Varying a minibinder against a DUF1841 family protein

The target is a DUF1841 family protein from Gammaproteobacteria.

Target sequence: MSSADEHDDDTFTENTLVQAIENQLESGEPAFAQAVLNKLTLVGHDREESVQMMAMVLAHEVDAMLREDRPFDAENYERLLRALPTLPDEA

Starting binder sequence: SPEESSARLLAAIVEQFKILAGLDLREMIAEGEDPGRIRRVHERQLALIRRLERLLAEGREIERQ

Computed backbone of the complex, before any changes:
Amino acid sequence: MSSADEHDDDTFTENTLVQAIENQLESGEPAFAQAVLNKLTLVGHDREESVQMMAMVLAHEVDAMLREDRPFDAENYERLLRALPTLPDEA
Amino acid sequence: SPEESSARLLAAIVEQFKILAGLDLREMIAEGEDPGRIRRVHERQLALIRRLERLLAEGREIERQ
Repeated sequence: MSSADEHDDDTFTENTLVQAIENQLESGEPAFAQAVLNKLTLVGHDREESVQMMAMVLAHEVDAMLREDRPFDAENYERLLRALPTLPDEA
Repeated sequence: SPEESSARLLAAIVEQFKILAGLDLREMIAEGEDPGRIRRVHERQLALIRRLERLLAEGREIERQ
């Protein structure tokens, strides 16, 4: 197990973010999460890869919220998810 | 679905983060990790969750106006 000190930033673990994406897909909320997964698999990404990319988008928005001290931006979240497999840039 | 769902979506994400923080804590204890590290990691997870809860409350307050 790696030391938590090496990853001590204001983010959640990959597993936590992946499980949050899985919960969105399982619950059907937001509906665009499933649409994004469907698109990614149709263009050739397997499910595990697709969910990991979606988790990176979620991480990007959560990180931005914490860094900028602002509410969750669901429009930007949807926009970035729909841009996959193009990953978000750091701002 | 419009921007009014931003608060609902964040609330669901925060609840999942709380569940996973609890599961991570139990796993670290079961694996016999150093108690000091367990406490530090868990307190950081809770601090992050608390920050997200504050932002959720601020977002909901704006929507009510």

Nothing here has been measured; the structures and the effects on binding are all computed predictions.

The first mutant makes three changes to the starting binder, which serves as the template: Q16S, F17V and I49K. The binder's Gln16 rests against target Ala20 and Asn23, its Phe17 against target Phe12, Thr16 and Ala20, and its Ile49 against target Phe12. Compared with the template, the mutant is predicted to lose a great deal of affinity. It cannot be placed reliably on the target. Losing nonpolar cover around target Phe12 is a plausible cause, though the three changes cannot be separated.

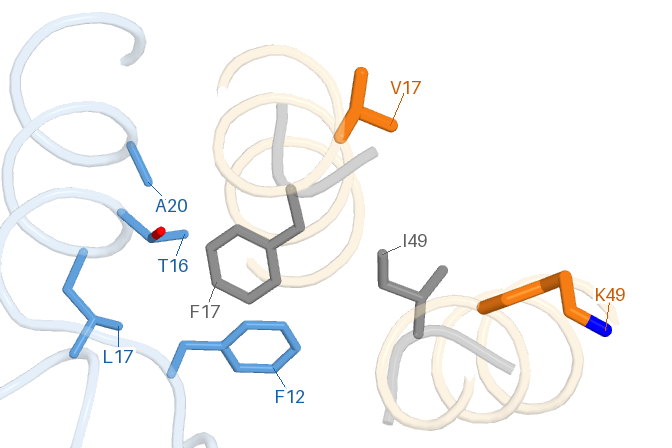
F17V and I49K are overlaid on the template's pose, with old side chains in gray, new ones in orange, and target Phe12, Thr16, Leu17 and Ala20 in blue. In every panel, a dashed line is a polar contact in that particular model; the text follows the consensus of the predictions, so the two can differ.

The next mutant pairs D24N with R51I. The binder's Asp24 only grazes target Thr16, while its Arg51 lies against target Leu66 and hydrogen bonds to that residue's backbone. The predicted effect on binding is a large decrease, and no dependable complex emerges. An isoleucine side chain cannot donate a hydrogen bond, which may matter, but D24N could also contribute.

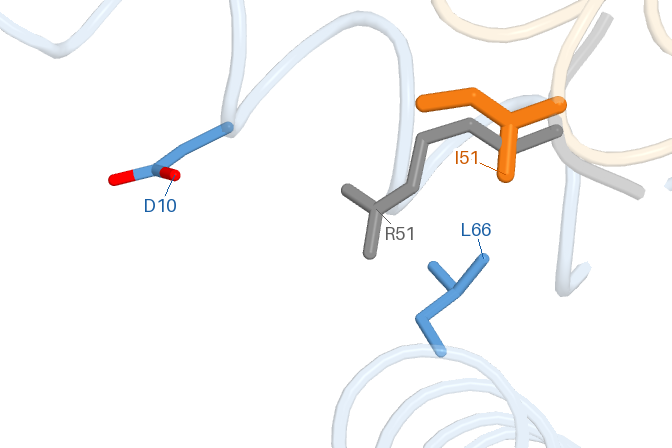
R51I is shown with target Asp10 and Leu66.

L20Q replaces a binder leucine that touches target Thr16 and Gln19. The model says this greatly strengthens the interface, and the mutant becomes the template. The glutamine lies against target Phe12 and Thr16. Other contacts shift too: binder Ile13 reaches target Leu58 and binder Ala21 meets target Phe12, while binder Arg44 loses its hydrogen bond to the backbone of target Asp9. A slender side chain with a polar tip may suit this partly polar surface and let the helices settle better.

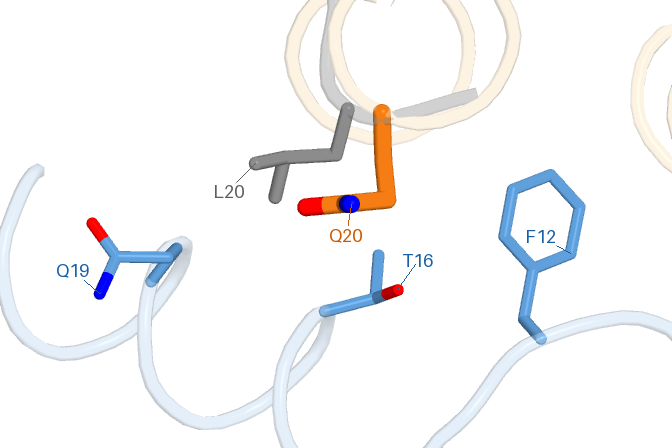
L20Q is shown with target Phe12, Thr16 and Gln19.

L55V shortens a residue in the binder's second helix that touches target Met65, Leu66, Asp69 and Arg70. When you put it into the binder, predicted affinity falls, so leucine stays. Of those partners, valine keeps only Met65. It probably lacks the reach to span the end of the target helix and the loop beyond.

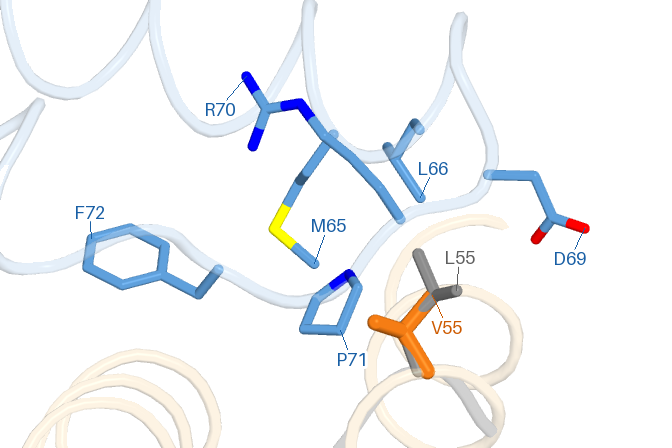
L55V is shown with target Met65, Leu66 and the loop from Asp69 to Phe72.

One turn back along that binder helix, L52N replaces a leucine lying against target Met65 and Leu66. With it installed, the binder is expected to be far inferior, and its position on the target becomes uncertain. Asparagine is close to leucine in size, so the likely cost is burying a polar amide against greasy side chains that offer it no good hydrogen bonds.

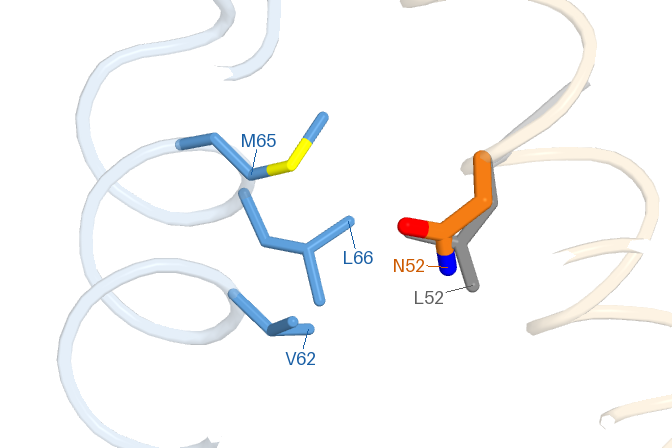
L52N is overlaid on the template's pose beside target Val62, Met65 and Leu66.

L9D and R54E each introduce an acid. The binder's Leu9 sits among target Pro30, Phe72 and Tyr77, and its Arg54 forms a salt bridge with target Asp69. Relative to the template, the pair is predicted to reduce affinity sharply, leaving no trustworthy bound structure. Either could be responsible: one puts a charge among largely nonpolar rings, and the other sets like charges side by side.

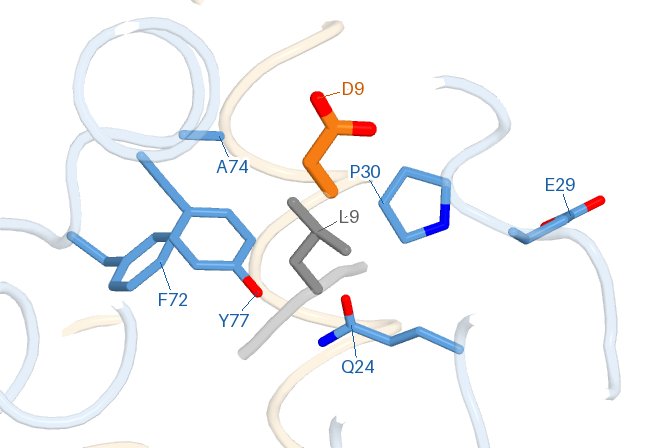
L9D is shown with target residues including Pro30, Phe72 and Tyr77.

I13Y and E58V alter both helices. The binder's Ile13 contacts target Leu58 and Phe72, while its Glu58 brushes target Asp69 and Pro71. The computed result is an increase in binding, and both changes join L20Q in the template. The tyrosine touches target Thr16, Leu17 and Val62, and the valine rests on target Pro71. The gain could come from the ring's new contacts, or from trading an acid near target Asp69 for a nonpolar partner to the proline.

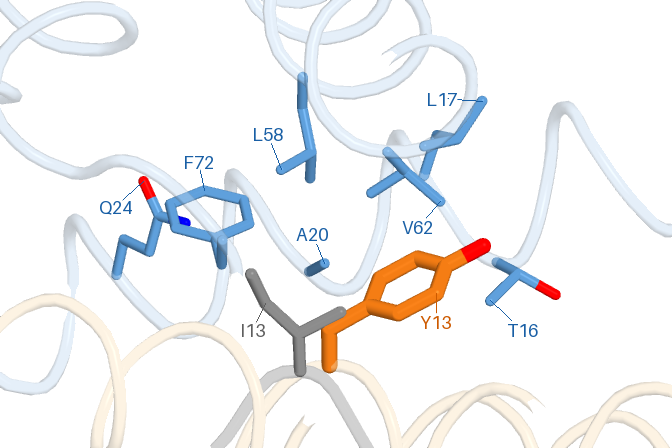
I13Y is shown with target residues including Thr16, Leu17, Leu58, Val62 and Phe72.

Another mutant combines S6D, L9Y and L55M. The binder's Ser6 hydrogen bonds to the backbone of target Phe72 and Ala74. Its Leu9 touches target Gln24, Pro30, Phe72 and Tyr77, and its Leu55 spans target Met65, Leu66, Asp69 and Arg70. According to the model, the interface weakens severely, and no clear binding arrangement is found. A charge against the target backbone or crowding by the tyrosine could explain it, and the methionine cannot be cleared of blame.

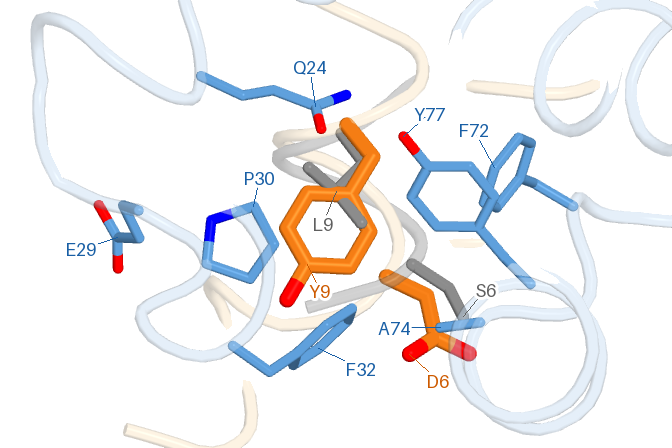
L9Y and S6D are shown with target residues including Pro30, Phe72, Ala74 and Tyr77.

S5L enlarges a serine near the start of the binder that hardly reaches target Glu29 and Ala74. When you make this change, predicted affinity holds, and the template stays as it is. The leucine does contact target Glu29, Pro30, Phe32 and Ala74, but these added contacts bring no clear benefit in this background.

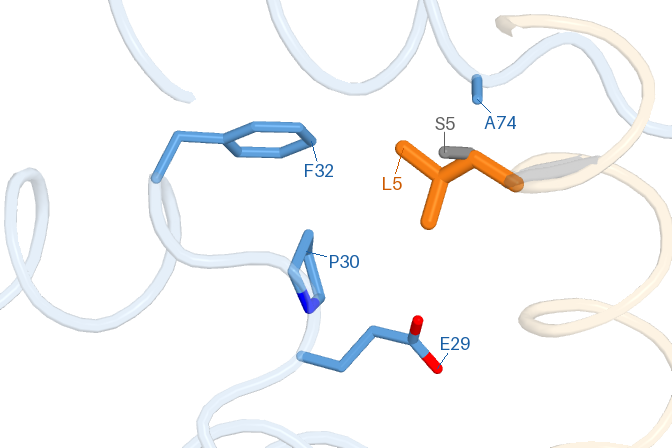
S5L is shown with target Glu29, Pro30, Phe32 and Ala74.

Next door, S6F replaces the binder serine that nestles against target Phe72 and bonds to the backbone there and at Ala74. With phenylalanine installed, the binder is predicted to be much poorer, and it cannot be docked with any certainty. The ring offers no equivalent hydrogen bonds and is probably too bulky for such a close approach to the loop.

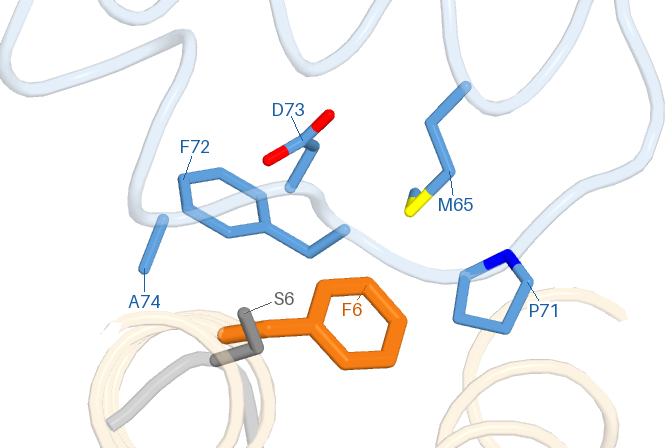
S6F is overlaid on the template's pose beside target Met65 and Pro71 through Ala74.

D24H changes a binder aspartate that, in the current template, hydrogen bonds to target His7 and touches target Phe12. Compared with the template, it is predicted to preserve affinity, and it is not adopted. Histidine gives up the hydrogen bond but lies against target Asp8 and Phe12, apparently an even trade.

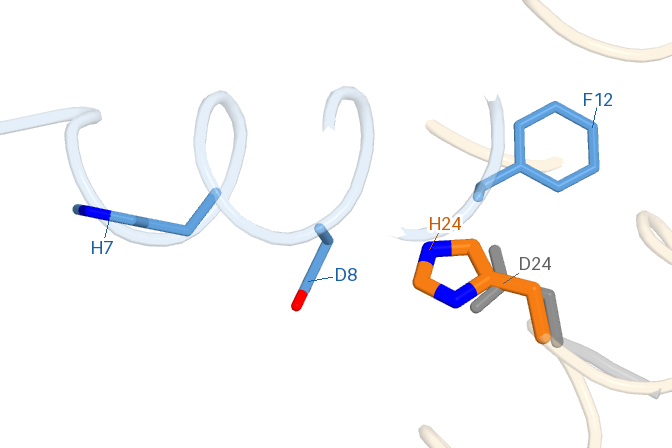
D24H is shown with target His7, Asp8 and Phe12.

L48V and L55Y both fall in the second helix. The binder's Leu48 touches target Leu66, and its Leu55 covers target Met65, Leu66, Asp69 and Arg70. The predicted change in binding is essentially none, so neither is kept. Valine has no lasting contact, whereas tyrosine retains the leucine's partners and hydrogen bonds to target Asp69. That bond may offset losses nearby, including the salt bridge from binder Arg54 and the contact between binder Val58 and target Pro71.

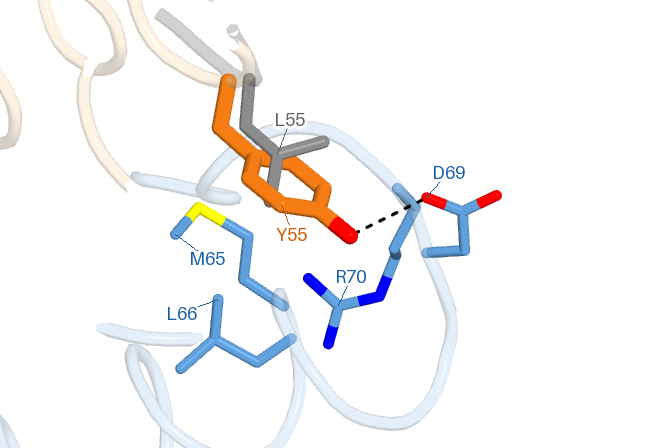
L55Y is shown with target Met65, Leu66, Asp69 and Arg70.

L10Y and L55W exchange two leucines for aromatic residues. The binder's Leu10 sits against target Met65 and Phe72, and its Leu55 also meets target Met65, along with Leu66 and the adjoining loop. The model says the pair greatly weakens the interface, and it gives no reliable complex. Two larger rings may overcrowd the area around target Met65, although either alone might be enough.

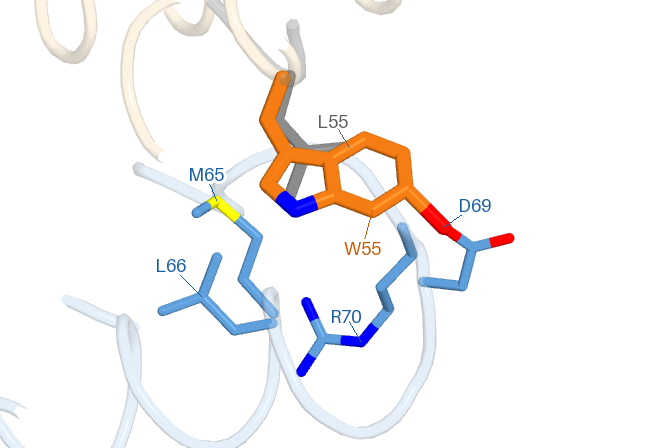
L55W is shown with target Met65, Leu66, Asp69 and Arg70.

M28N replaces a methionine late in the binder's first helix that leans on target His7. When you introduce it, modelled affinity stays about level, and the template is unchanged. Asparagine makes no persistent contact, while new ones appear elsewhere, including a salt bridge from binder Arg37 to target Asp8. The methionine's contact seems dispensable.

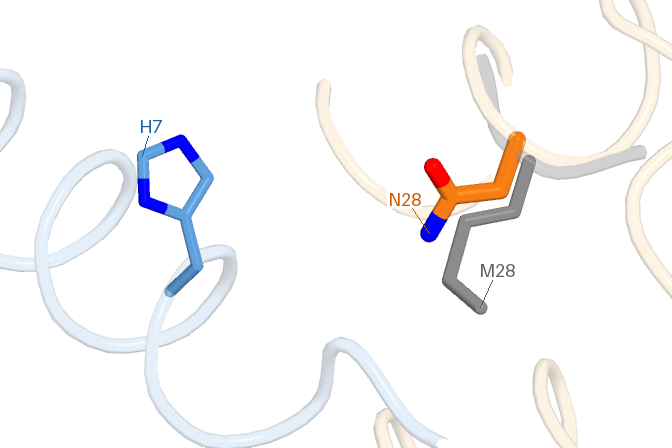
M28N is shown with target His7.

P2L, V58E and G59E alter the two ends of the binder. Its Pro2 touches target Glu75, its Val58 rests on target Pro71, and its Gly59 just skims that proline. With these installed, the binder is expected to be far weaker. The new leucine only brushes target Ala74 and Glu75, binder Glu58 has no stable partner, and binder Glu59 remains marginal. Binder Leu55 also loses target Leu66. Lost packing and added negative charge near an acidic target may both contribute.

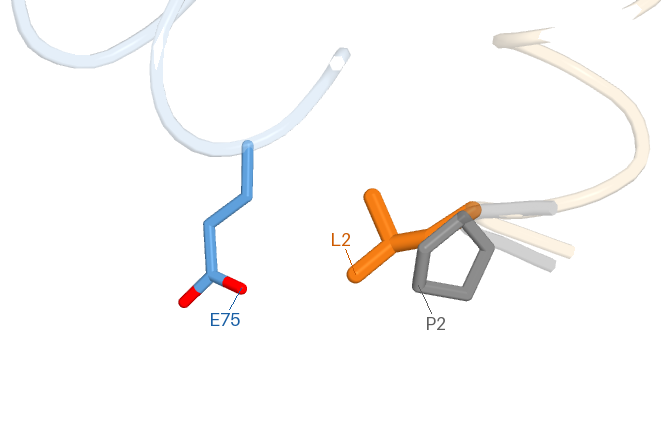
P2L is shown with target Glu75.

S6V comes together with R44K. The binder's Ser6 bonds to the backbone of target Phe72 and Ala74, and its Arg44 pairs with target Asp9. The computed effect is a steep drop in binding, with no convincing placement on the target. Lysine keeps the positive charge whereas valine loses the hydroxyl, so S6V is the likelier cause, though it is not tested alone.

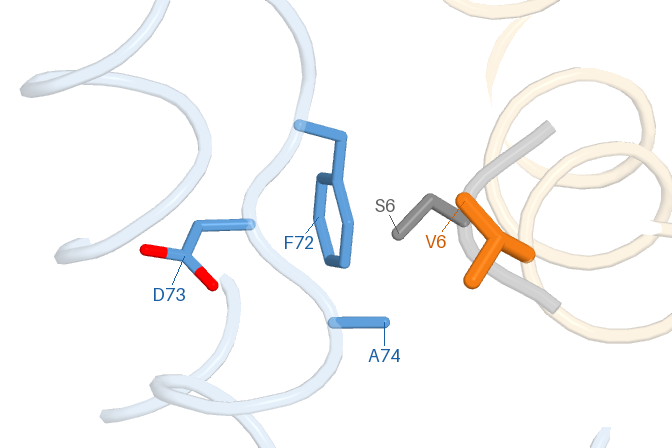
S6V is shown with target Phe72, Asp73 and Ala74.

The next mutant carries S5L, Y13I and E63A. The binder's Ser5 grazes target Glu29 and Ala74, its Tyr13 touches target Thr16, Leu17 and Val62, and its Glu63 has no regular contact. Compared with the template, the set is predicted to enhance affinity, and all three are carried forward. The leucine lies on target Glu29, Pro30 and Ala74, the isoleucine returns to target Leu58 and Phe72, and the alanine has no consistent partner. Binder Phe17 also gains target Thr13 and Leu17. Since S5L alone made little difference, the gain may depend on the combination or on shedding a negative charge. The result also cautions against crediting tyrosine for the earlier improvement.

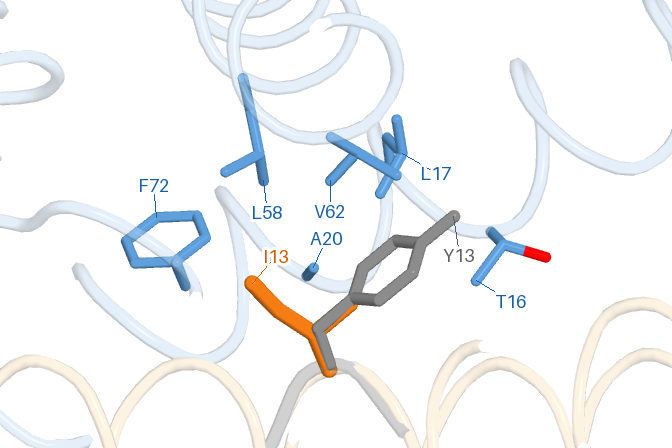
Y13I is shown with target Thr16, Leu17, Ala20, Leu58, Val62 and Phe72.

S6N puts an amide in place of the binder hydroxyl that bonds to the backbone of target Phe72 and Ala74. When you make the swap, predicted affinity is about the same, and serine stays. Asparagine bonds to the same backbone partners, though neighbouring contacts slip, such as that of binder Leu9 with target Tyr77. This suggests the position needs a compact, uncharged side chain able to donate hydrogen bonds.

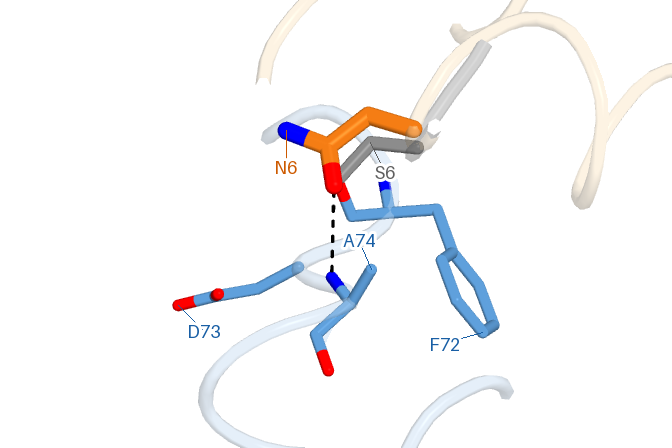
S6N is shown with target Phe72, Asp73 and Ala74.

R44N removes a binder arginine that forms salt bridges with target Asp5 and Asp9. With it installed, the binder is predicted to be roughly equivalent, and the change is not kept. Asparagine makes only glancing contact with target Met1 and Asp9. The lost bridges may be worth little because water competes for charges at the edge of an interface.

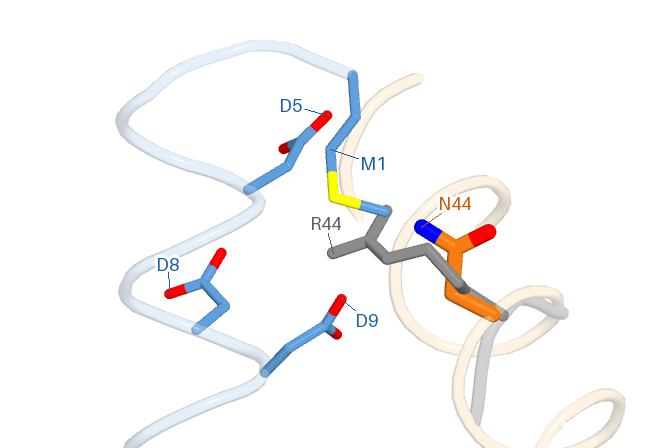
R44N is shown with target Met1, Asp5, Asp8 and Asp9.

The best design overall is the template produced by S5L, Y13I and E63A. It differs from the start by S5L, L20Q, E58V and E63A, is predicted to bind far better, and has a confidently modelled interface.

Final binder sequence: SPEELSARLLAAIVEQFKIQAGLDLREMIAEGEDPGRIRRVHERQLALIRRLERLLAVGREIARQ

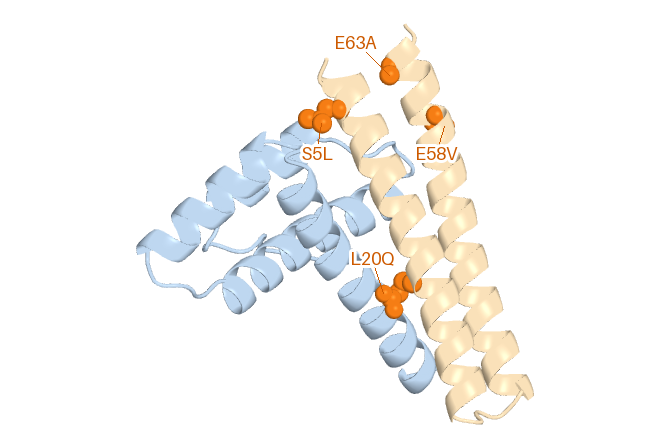
The whole final complex is shown with the target in pale blue, the binder in pale orange, and the side chains changed by S5L, L20Q, E58V and E63A as orange spheres.

The predictions favor a binder that covers the target's nonpolar surface with medium-sized aliphatic side chains. Binder Leu9, Leu10 and Ile13 gather around target Phe72, while binder Leu52, Leu55 and Val58 follow the stretch from target Met65 to Pro71. Tyrosine can be accommodated at binder positions 13 and 55, at least alongside the changes it came with. Beside this core, position 6 does best with serine or asparagine bonding to the target backbone. Binder Phe17 and Gln20 lie against target Phe12 and Thr16, and that glutamine is the only change predicted to help on its own.

The predictions argue against a polar residue at binder position 52, a shorter one at 55 and a bulky ring at 6. Less directly, since the evidence comes from combined changes, they warn against acids or large rings in the core around target Phe72, against added acids near target Asp69 and Pro71, and against giving up binder Phe17 or Arg51. Binder positions 5, 24, 28, 44 and 48 appear more forgiving, and a contact gained or lost there need not alter predicted affinity.